Antibody side chains at the surface of a plant ACT-like domain

The surface covered by this antibody Fv consisted of two helical stretches and neighbouring loops, with acidic side chains bordering a nonpolar patch. It belonged to the target, a plant bHLH transcription factor ACT-like domain-containing protein from commelinids. All structures and binding outcomes here were computed, and none was measured.

Target: MSIIADASTYIKDLKQKIARLNQEIASAEDADNSPLVSVEALETGFLINVFVDNSSPGLLASILEAFDHLGLTVLEARASCTGTFRLEAVGGEADDEGLINAYAVEQAVLQAIRNYP

Starting Fv: VH: DVQLQESGPSLVKPSQTLSLTCSVTGDSVTRGQWSWIRKFPGNRLEYMGYVTRLGRTGYNPSLKSRISITRDTSKNQYYLDLNSVTTEDTATYYCANLFKAYWGQGTLVTVSA VL: DIVLTQSPATLSVTPGNSVSLSCRASQSISDSLHWYQQKSHESPRLLIKAASTLMSGIPSRFSGSGSGTDFTLSINSVETEDFGMYFCQQNVGLLATFGGGTKLEIK

The two are predicted to dock like this:
């Protein structure tokens, strides 16, 4: 019972954050801003959103390699690769005492996108 | 808590392969990214390369194809191999996790005839 | 690669005086710059992470500032135990890099 309530609250919080980020992505699409990477620090990890105008085979794998580089465990992920590329992911194992922050995650993902031909 | 300990020879002859072991206790080499760094005489630090949780590696271009970093998860160790050494490879070698600021004590390796 | 340039290479100071050490990055790294101290025959010790966050157990006379490309480590009222090497370091690029170091020595 409490486990179900805790999960419901967490899902609601994530849905609200995802909705906000989707609105930001929609605004970037109207302004032709691509690629777009948004990273938000969570209590124990990161919420990562990626949008790229043209989906390419292997782009998702390249981004997952960037997560491995940072030592992030993917807890949840949703990807769409039809026409445009969208990724919504939650990466765990962020440590408050560690040296990885949202900027470093953003840069690693951007680099993975740029270095993928 | 977490300890990193370098081991290996302190003297290597030119043209040979320098091989070092990092033994990790208190954490797992399968968690995060693990690196080798060296300090030259004159106190300059050089980042050499890393191995990740999934076994991926990345190396400093200045070491070209001379460097190899591997791991053995059953022993909780990771390794440095540096081929074709010269006297310019004389340095103190550290294993480290730079995302958690873990460092070994360092081991001096001298390359001389 | 992200190049970190430290200055000065050597800084001579009388204990009790204050000093500032500089680190400049070749491109913006936001606040993702870390400061290490290394004394003779010791491993590097993390003093400050993320430009300005003082690590637990580090004396409050140490402080860091800066963002983007220009960063400063300040030591207020240097003590004899502070002499040694100081390095800046970044983890933003694919490979980590270190600055060339500043040697803090007694005047």
């Amino acid at each position: 019972m409490s486990i179900i309530a805790d999960a419901s609250t967490y899902i609601k919080d994530l849905k609200q954050k995802i909705a906000r980020l989707n609105q930001e992505i929609a605004s970037a699409e109207d302004a032709d801003n691509s690629p777009l990477v948004s990273v938000e620090a969570l209590e124990t990890g990161f919420l990562i959103n990626v949008f790229v105008d043209n989906s390419s085979p292997g782009l998702l794998a390249s981004i997952l390699e960037a997560f491995d580089h940072l030592g992030l465990t993917v807890l949840e992920a949703r990807a769409s690769c039809t026409g445009t590329f969208r990724l919504e992911a939650v990466g765990g194992e962020a440590d408050d005492e560690g040296l990885i922050n949202a900027y470093a995650v953003e840069q690693a993902v951007l680099q993975a996108i740029r270095n993928y031909p | 808590d977490v300890q990193l300990q370098e081991s290996g020879p302190s003297l290597v002859k030119p043209s040979q392969t320098l091989s070092l072991t990092c033994s990790v206790t208190g954490d797992s080499v399968t968690r995060g990214q693990w690196s080798w760094i060296r300090k030259f005489p004159g106190n300059r630090l050089e980042y050499m390369g890393y191995v990740t949780r999934l076994g991926r590696t990345g190396y400093n271009p200045s070491l070209k194809s001379r460097i190899s970093i591997t791991r053995d998860t059953s022993k909780n160790q990771y390794y440095l191999d540096l081929n074709s050494v010269t006297t310019e490879d004389t340095a103190t070698y550290y294993c480290a996790n730079l995302f958690k600021a873990y460092w070994g004590q360092g081991t001096l390796v001298t390359v001389s005839a | 690669d992200i190049v970190l340039t430290q200055s000065p290479a050597t800084l001579s100071v009388t204990p009790g005086n204050s000093v500032s050490l500089s680190c400049r990055a070749s491109q913006s790294i936001s606040d993702s710059l870390h400061w290490y101290q290394q004394k003779s025959h010791e491993s590097p010790r993390l003093l400050i992470k993320a430009a300005s966050t003082l690590m637990s157990g580090i004396p409050s006379r140490f402080s860091g500032s800066g963002s983007g490309t220009d960063f400063t480590l300040s030591i207020n009222s240097v003590e004899t135990e502070d002499f040694g090497m100081y390095f800046c370091q970044q983890n933003v690029g694919l490979l980590a890099t270190f600055g060339g170091g500043t040697k803090l020595e007694i005047k």

Residues are numbered sequentially along each chain, without an antibody numbering scheme. At the start, the heavy chain mainly covered target Glu65, Asp68, His69 and Leu70, and the light chain mainly covered target Leu99, Asn101 and Tyr103. Each mutant carried one swap and was compared with the baseline, the best design up to that point.

1. Light-chain Met55Arg replaced a CDR-L2 residue with no lasting hold on the target. The model found the mutant about as likely to bind, and the baseline stood. Arginine formed no stable contact either, so its charge apparently went unused.

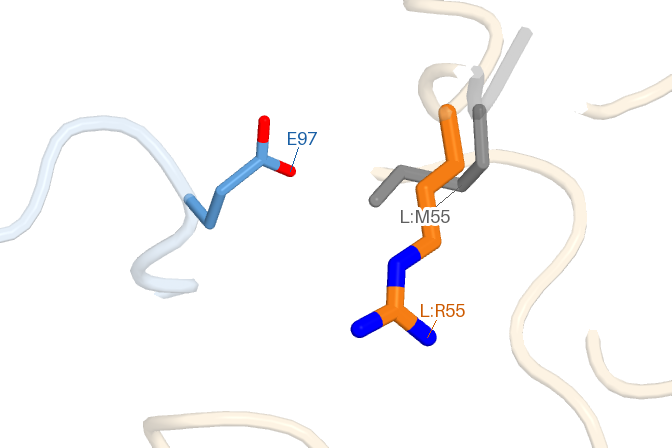
Light-chain Met55Arg near target Glu97, with the old side chain gray, the new one orange and target residues blue. Only one of the repeated predictions is pictured each time, with dashes for its possible hydrogen bonds; a bond that most other predictions lack is treated as absent in the text.

2. Light-chain Ser28Pro altered a CDR-L1 residue whose backbone hydrogen-bonded to target Tyr103. The swap was computed to be neutral and was set aside. Proline kept that bond, which evidently did not need the serine side chain.

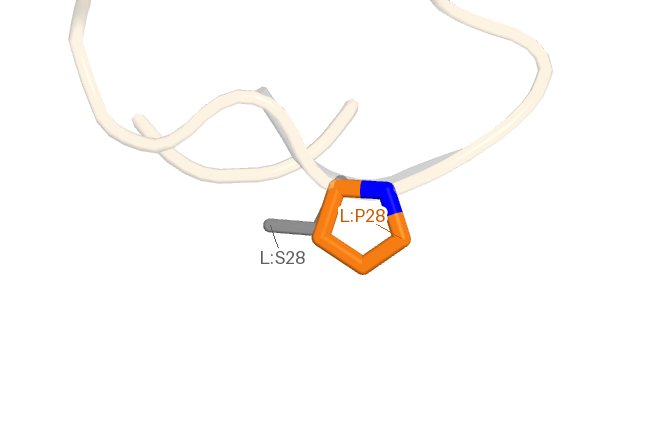
Light-chain Ser28Pro, with the old binder laid onto the new pose and no target residue close enough to draw.

3. Light-chain Gly93Lys added a side chain in CDR-L3, where glycine had only grazed target His69 and Gln111. This was computed to be strongly unfavorable and was dropped. The mutant could not be placed reliably on the target. Lysine may have lacked room, or the loop may have needed glycine's backbone freedom.

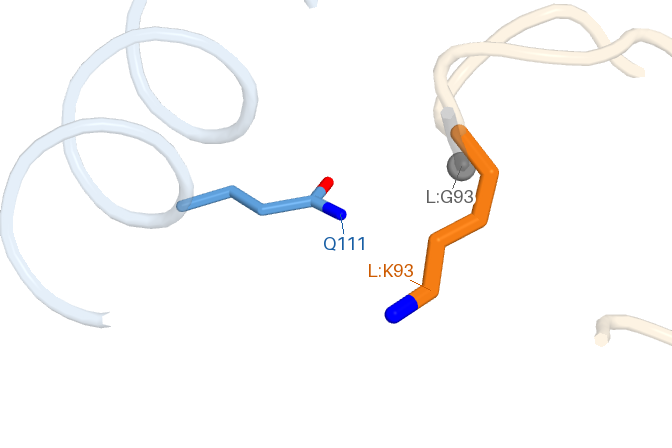
Light-chain Gly93Lys beside target Gln111.

4. Heavy-chain Arg53Asp reversed the charge of a CDR-H2 residue that formed a salt bridge with target Asp68. By the model, the mutant was less likely to bind, so arginine stayed. No dependable pose emerged, plausibly because the new carboxylate was repelled by the target's.

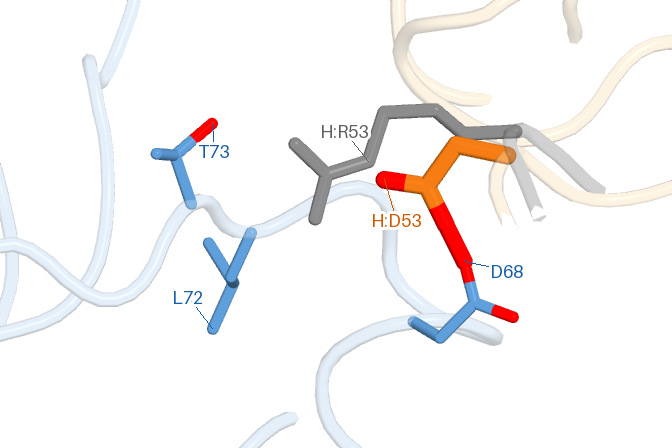
Heavy-chain Arg53Asp with target Asp68, Leu72 and Thr73.

5. Light-chain Lys49Arg changed a framework residue that hydrogen-bonded to the backbone of target Asp96 and Gly98. The predicted chance of binding held level, and lysine was retained. Arginine lay against target Leu99 instead, perhaps an even trade of polar for nonpolar contact.

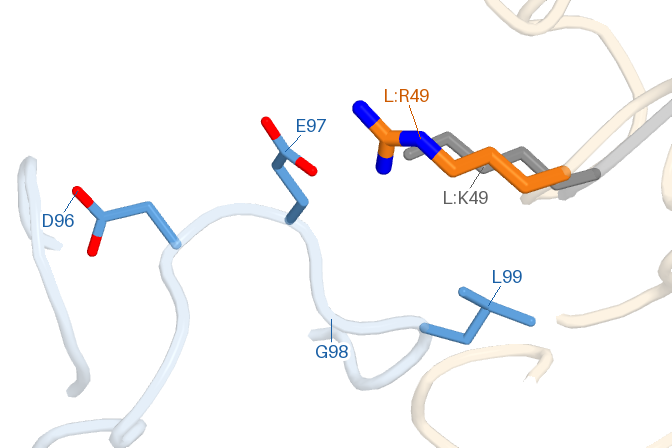
Light-chain Lys49Arg along target Asp96, Glu97, Gly98 and Leu99.

6. Heavy-chain Leu54Val shortened a CDR-H2 residue that rested against target Asp68 and hydrogen-bonded to it through the backbone. The model saw no real difference, leaving the baseline as it was. Valine preserved both interactions, suggesting that leucine's extra length added little.

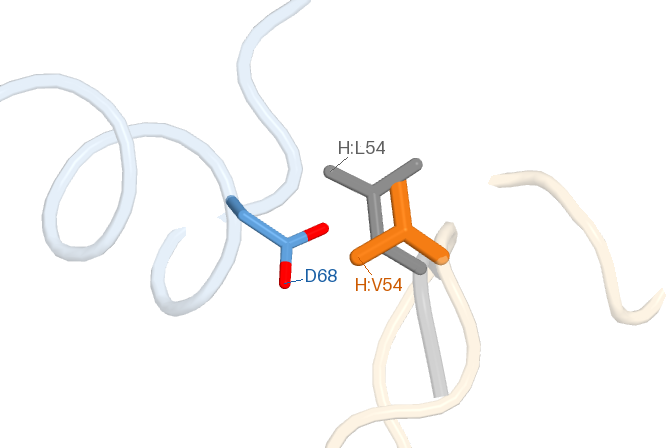
Heavy-chain Leu54Val next to target Asp68.

7. Light-chain Leu94Tyr put an aromatic ring in CDR-L3, where leucine's backbone had hydrogen-bonded to target His69. The mutant was more likely to bind, by the model, and became the baseline. Tyrosine gave up that bond but nestled against target Ala66, His69, Leu70 and Ala108. Its broad ring probably filled this largely nonpolar patch between the helices. Nearby contacts shifted too: heavy-chain Arg56 gained a salt bridge to target Asp68, while heavy-chain Gln33 lost a hydrogen bond to target His69.

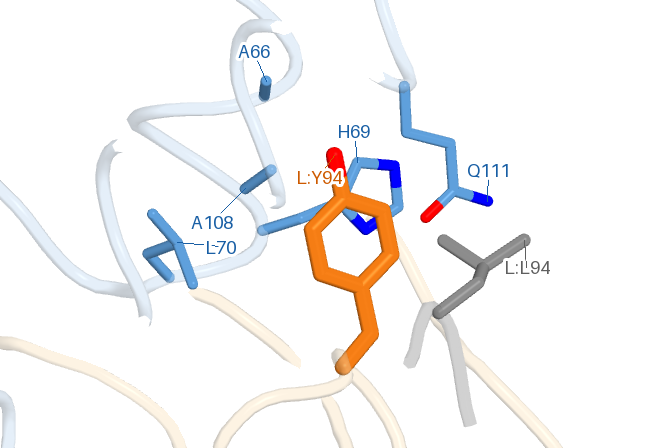
Light-chain Leu94Tyr among target Ala66, His69, Leu70, Ala108 and Gln111.

8. Light-chain Ser28Gly removed a side chain from a residue that now only brushed target Tyr103. Computed as neither favorable nor unfavorable, it was not kept. Glycine's contact was equally faint, and together with the proline result this suggested a tolerant position.

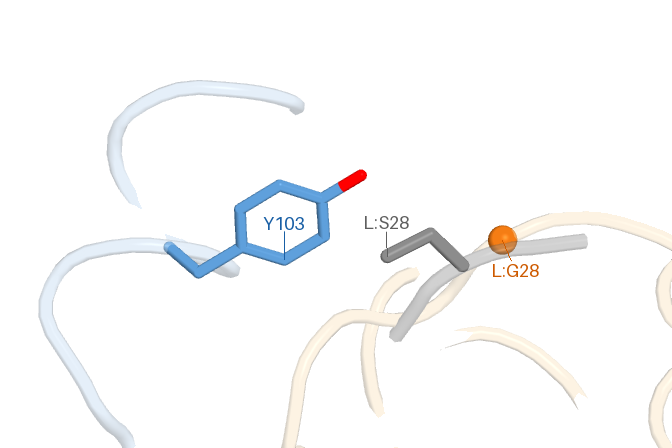
Light-chain Ser28Gly near target Tyr103.

9. Light-chain Tyr94Met exchanged the ring lying against target Ala66, His69, Leu70 and Ala108 for a flexible nonpolar chain. The model rated this mutant less likely to bind, and tyrosine remained. Methionine merely skimmed target His69 and Gln111. Hydrophobicity alone was apparently not enough without the ring's shape.

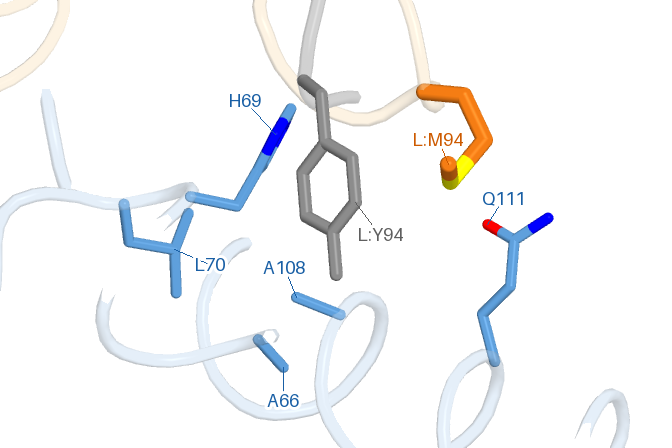
Light-chain Tyr94Met with target Ala66, His69, Leu70, Ala108 and Gln111.

10. Heavy-chain Tyr50Val shrank a CDR-H2 residue that hydrogen-bonded to target His69. The mutant was far less likely to bind, by the model, and was discarded. Valine, short and without a hydroxyl, made no lasting target contact. Light-chain Tyr94 also lost touch with target Leu70, so heavy-chain Tyr50 may have supported the surrounding interface as well.

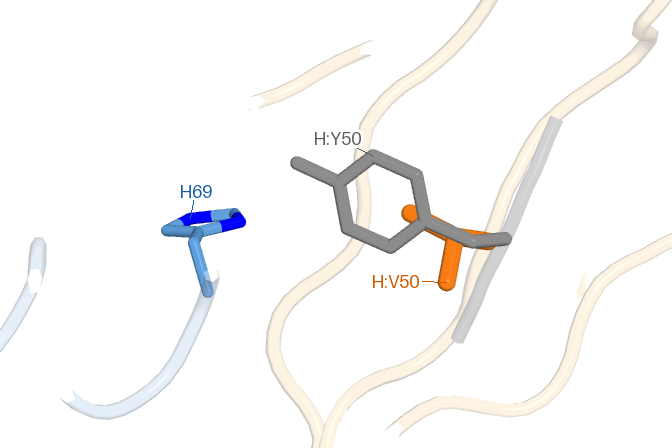
Heavy-chain Tyr50Val facing target His69.

11. Light-chain Tyr94Glu placed an acid where the ring met target Ala66, His69, Leu70 and Ala108. It was computed to be unfavorable, and the baseline held. Glutamate leaned on target His69 and restored the backbone hydrogen bond to it, but left the rest of the patch uncovered. As with leucine and methionine, the likely shortfall was missing ring contact, here perhaps compounded by charge.

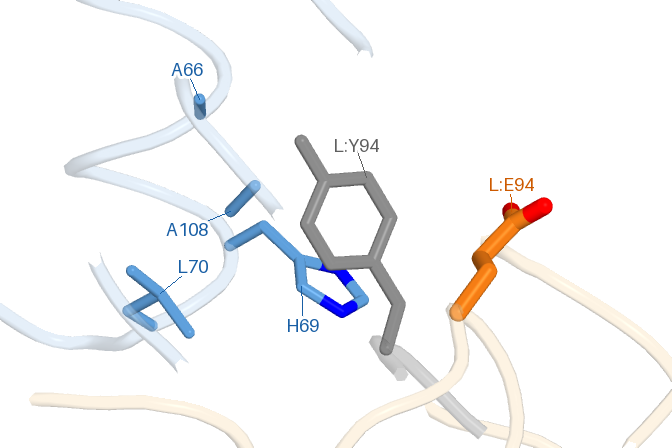
Light-chain Tyr94Glu with target Ala66, His69, Leu70 and Ala108.

12. Heavy-chain Phe99His changed a CDR-H3 residue that lay against target Ile100 and shared a backbone-to-backbone hydrogen bond with target Leu99. The computed effect was favorable, making this mutant the baseline. Histidine kept the backbone bond, settled against target Leu70 and hydrogen-bonded to that residue's backbone. The advantage probably came from a ring with polar nitrogens, which phenylalanine lacks.

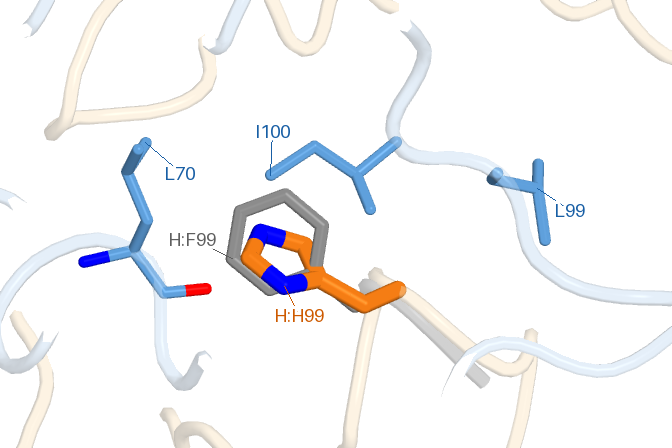
Heavy-chain Phe99His among target Leu70, Leu99 and Ile100.

13. Heavy-chain Tyr50Val was tried on the new baseline, where tyrosine still hydrogen-bonded to target His69. Again the swap was computed to be highly unfavorable and was rejected. Valine hardly reached target His69, and heavy-chain Arg56 lost its salt bridge to target Glu65. The repeat strengthened the inference that this position needed tyrosine's reach, its hydroxyl or both.

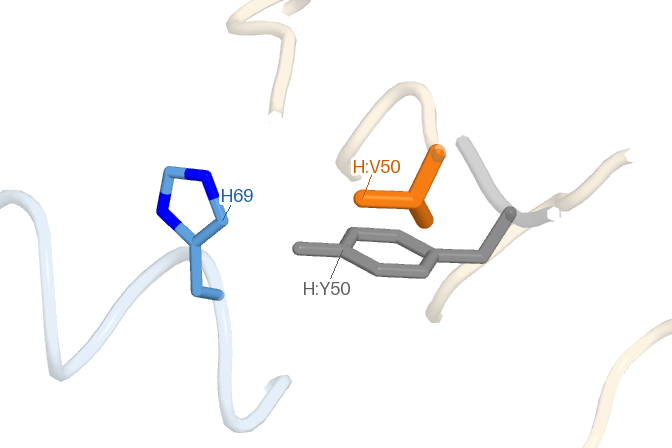
Heavy-chain Tyr50Val and target His69 in the later baseline.

14. Heavy-chain Leu54Phe enlarged the side chain resting on target Asp68. The modelled likelihood of binding stayed about the same, so leucine was kept. Phenylalanine made the same contact, and as with valine, size seemed to matter little.

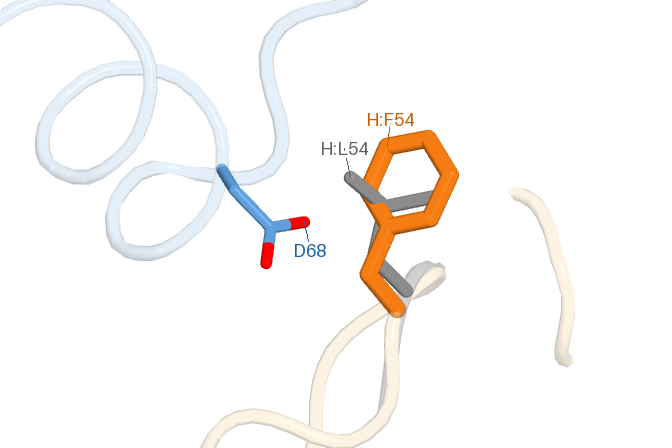
Heavy-chain Leu54Phe beside target Asp68.

15. Light-chain His34Tyr altered a CDR-L1 residue that lay against target Leu99 and hydrogen-bonded to its backbone. By the model, the mutant was no more or less likely to bind, and it was not adopted. Tyrosine reproduced both interactions, so either polar ring appeared to serve.

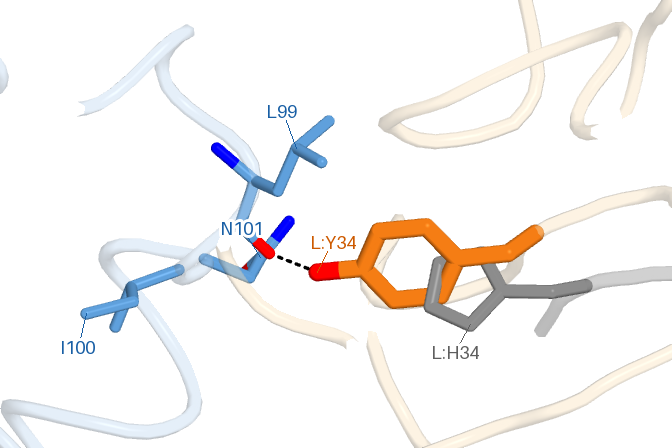
Light-chain His34Tyr with target Leu99, Ile100 and Asn101.

16. Light-chain Ser32Gly trimmed a CDR-L1 residue that by now had only faint contact with target Leu99 and Asn101. The model made this mutant more likely to bind, and it took over as the baseline. Glycine itself scarcely met target Asn101, so its own contacts did not explain the gain. However, the backbone of light-chain Ile29 gained a hydrogen bond to target Asn101, and light-chain Lys49 engaged target Glu97, although heavy-chain His99 lost its backbone bond to target Leu99. Glycine may have let the loop settle differently.

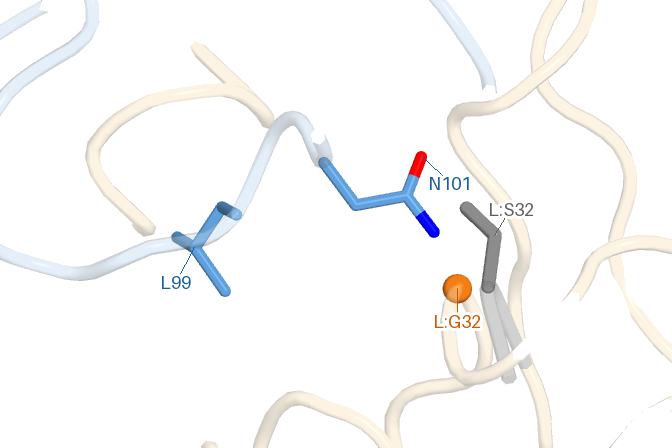
Light-chain Ser32Gly near target Leu99 and Asn101.

17. Heavy-chain Arg56Gly removed a CDR-H2 side chain that lay across target Glu65, Asp68 and His69 and formed salt bridges with both acids. The swap was computed to be roughly neutral, and the baseline was unchanged. Glycine retained only glancing contact with target Asp68 and His69. The salt bridges may have been worth little, as is common when they are exposed to water.

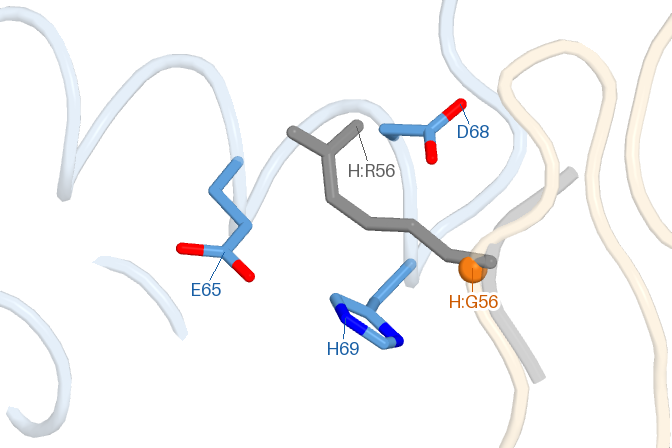
Heavy-chain Arg56Gly with target Glu65, Asp68 and His69.

The best design was mutant 16, carrying light-chain Leu94Tyr, heavy-chain Phe99His and light-chain Ser32Gly. By the model, it was far more likely to bind than the starting Fv, and its interface was predicted with confidence.

Final Fv: VH: DVQLQESGPSLVKPSQTLSLTCSVTGDSVTRGQWSWIRKFPGNRLEYMGYVTRLGRTGYNPSLKSRISITRDTSKNQYYLDLNSVTTEDTATYYCANLHKAYWGQGTLVTVSA VL: DIVLTQSPATLSVTPGNSVSLSCRASQSISDGLHWYQQKSHESPRLLIKAASTLMSGIPSRFSGSGSGTDFTLSINSVETEDFGMYFCQQNVGYLATFGGGTKLEIK

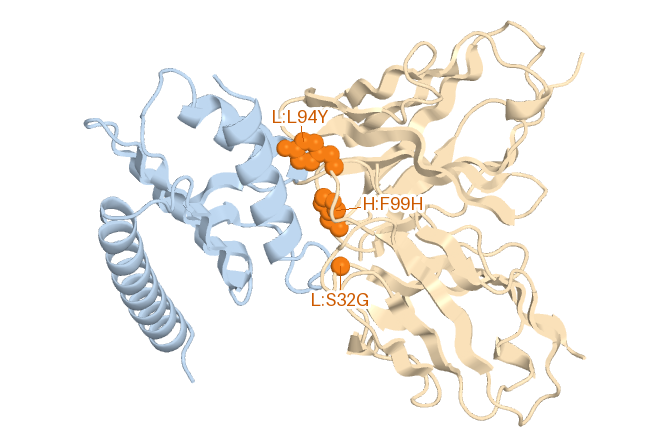
The whole final complex, with the target pale blue, the binder pale orange and side chains that differ from the start as orange spheres.

The predictions favored rings around target His69 and Leu70: tyrosine at light-chain 94 to cover the patch reaching target Ala66 and Ala108, tyrosine at heavy-chain 50 to hydrogen-bond to target His69, and histidine at heavy-chain 99 to bond to the backbone of target Leu70. Along target Leu99 and Asn101, they favored glycine at light-chain 32 and accepted either histidine or tyrosine at light-chain 34. Light-chain 28, 49 and 55 and heavy-chain 54 and 56 tolerated the swaps tried, so a visible contact did not always matter. The predictions argued against an acid at heavy-chain 53 near target Asp68, lysine in place of light-chain Gly93, and giving up either tyrosine ring at heavy-chain 50 or light-chain 94.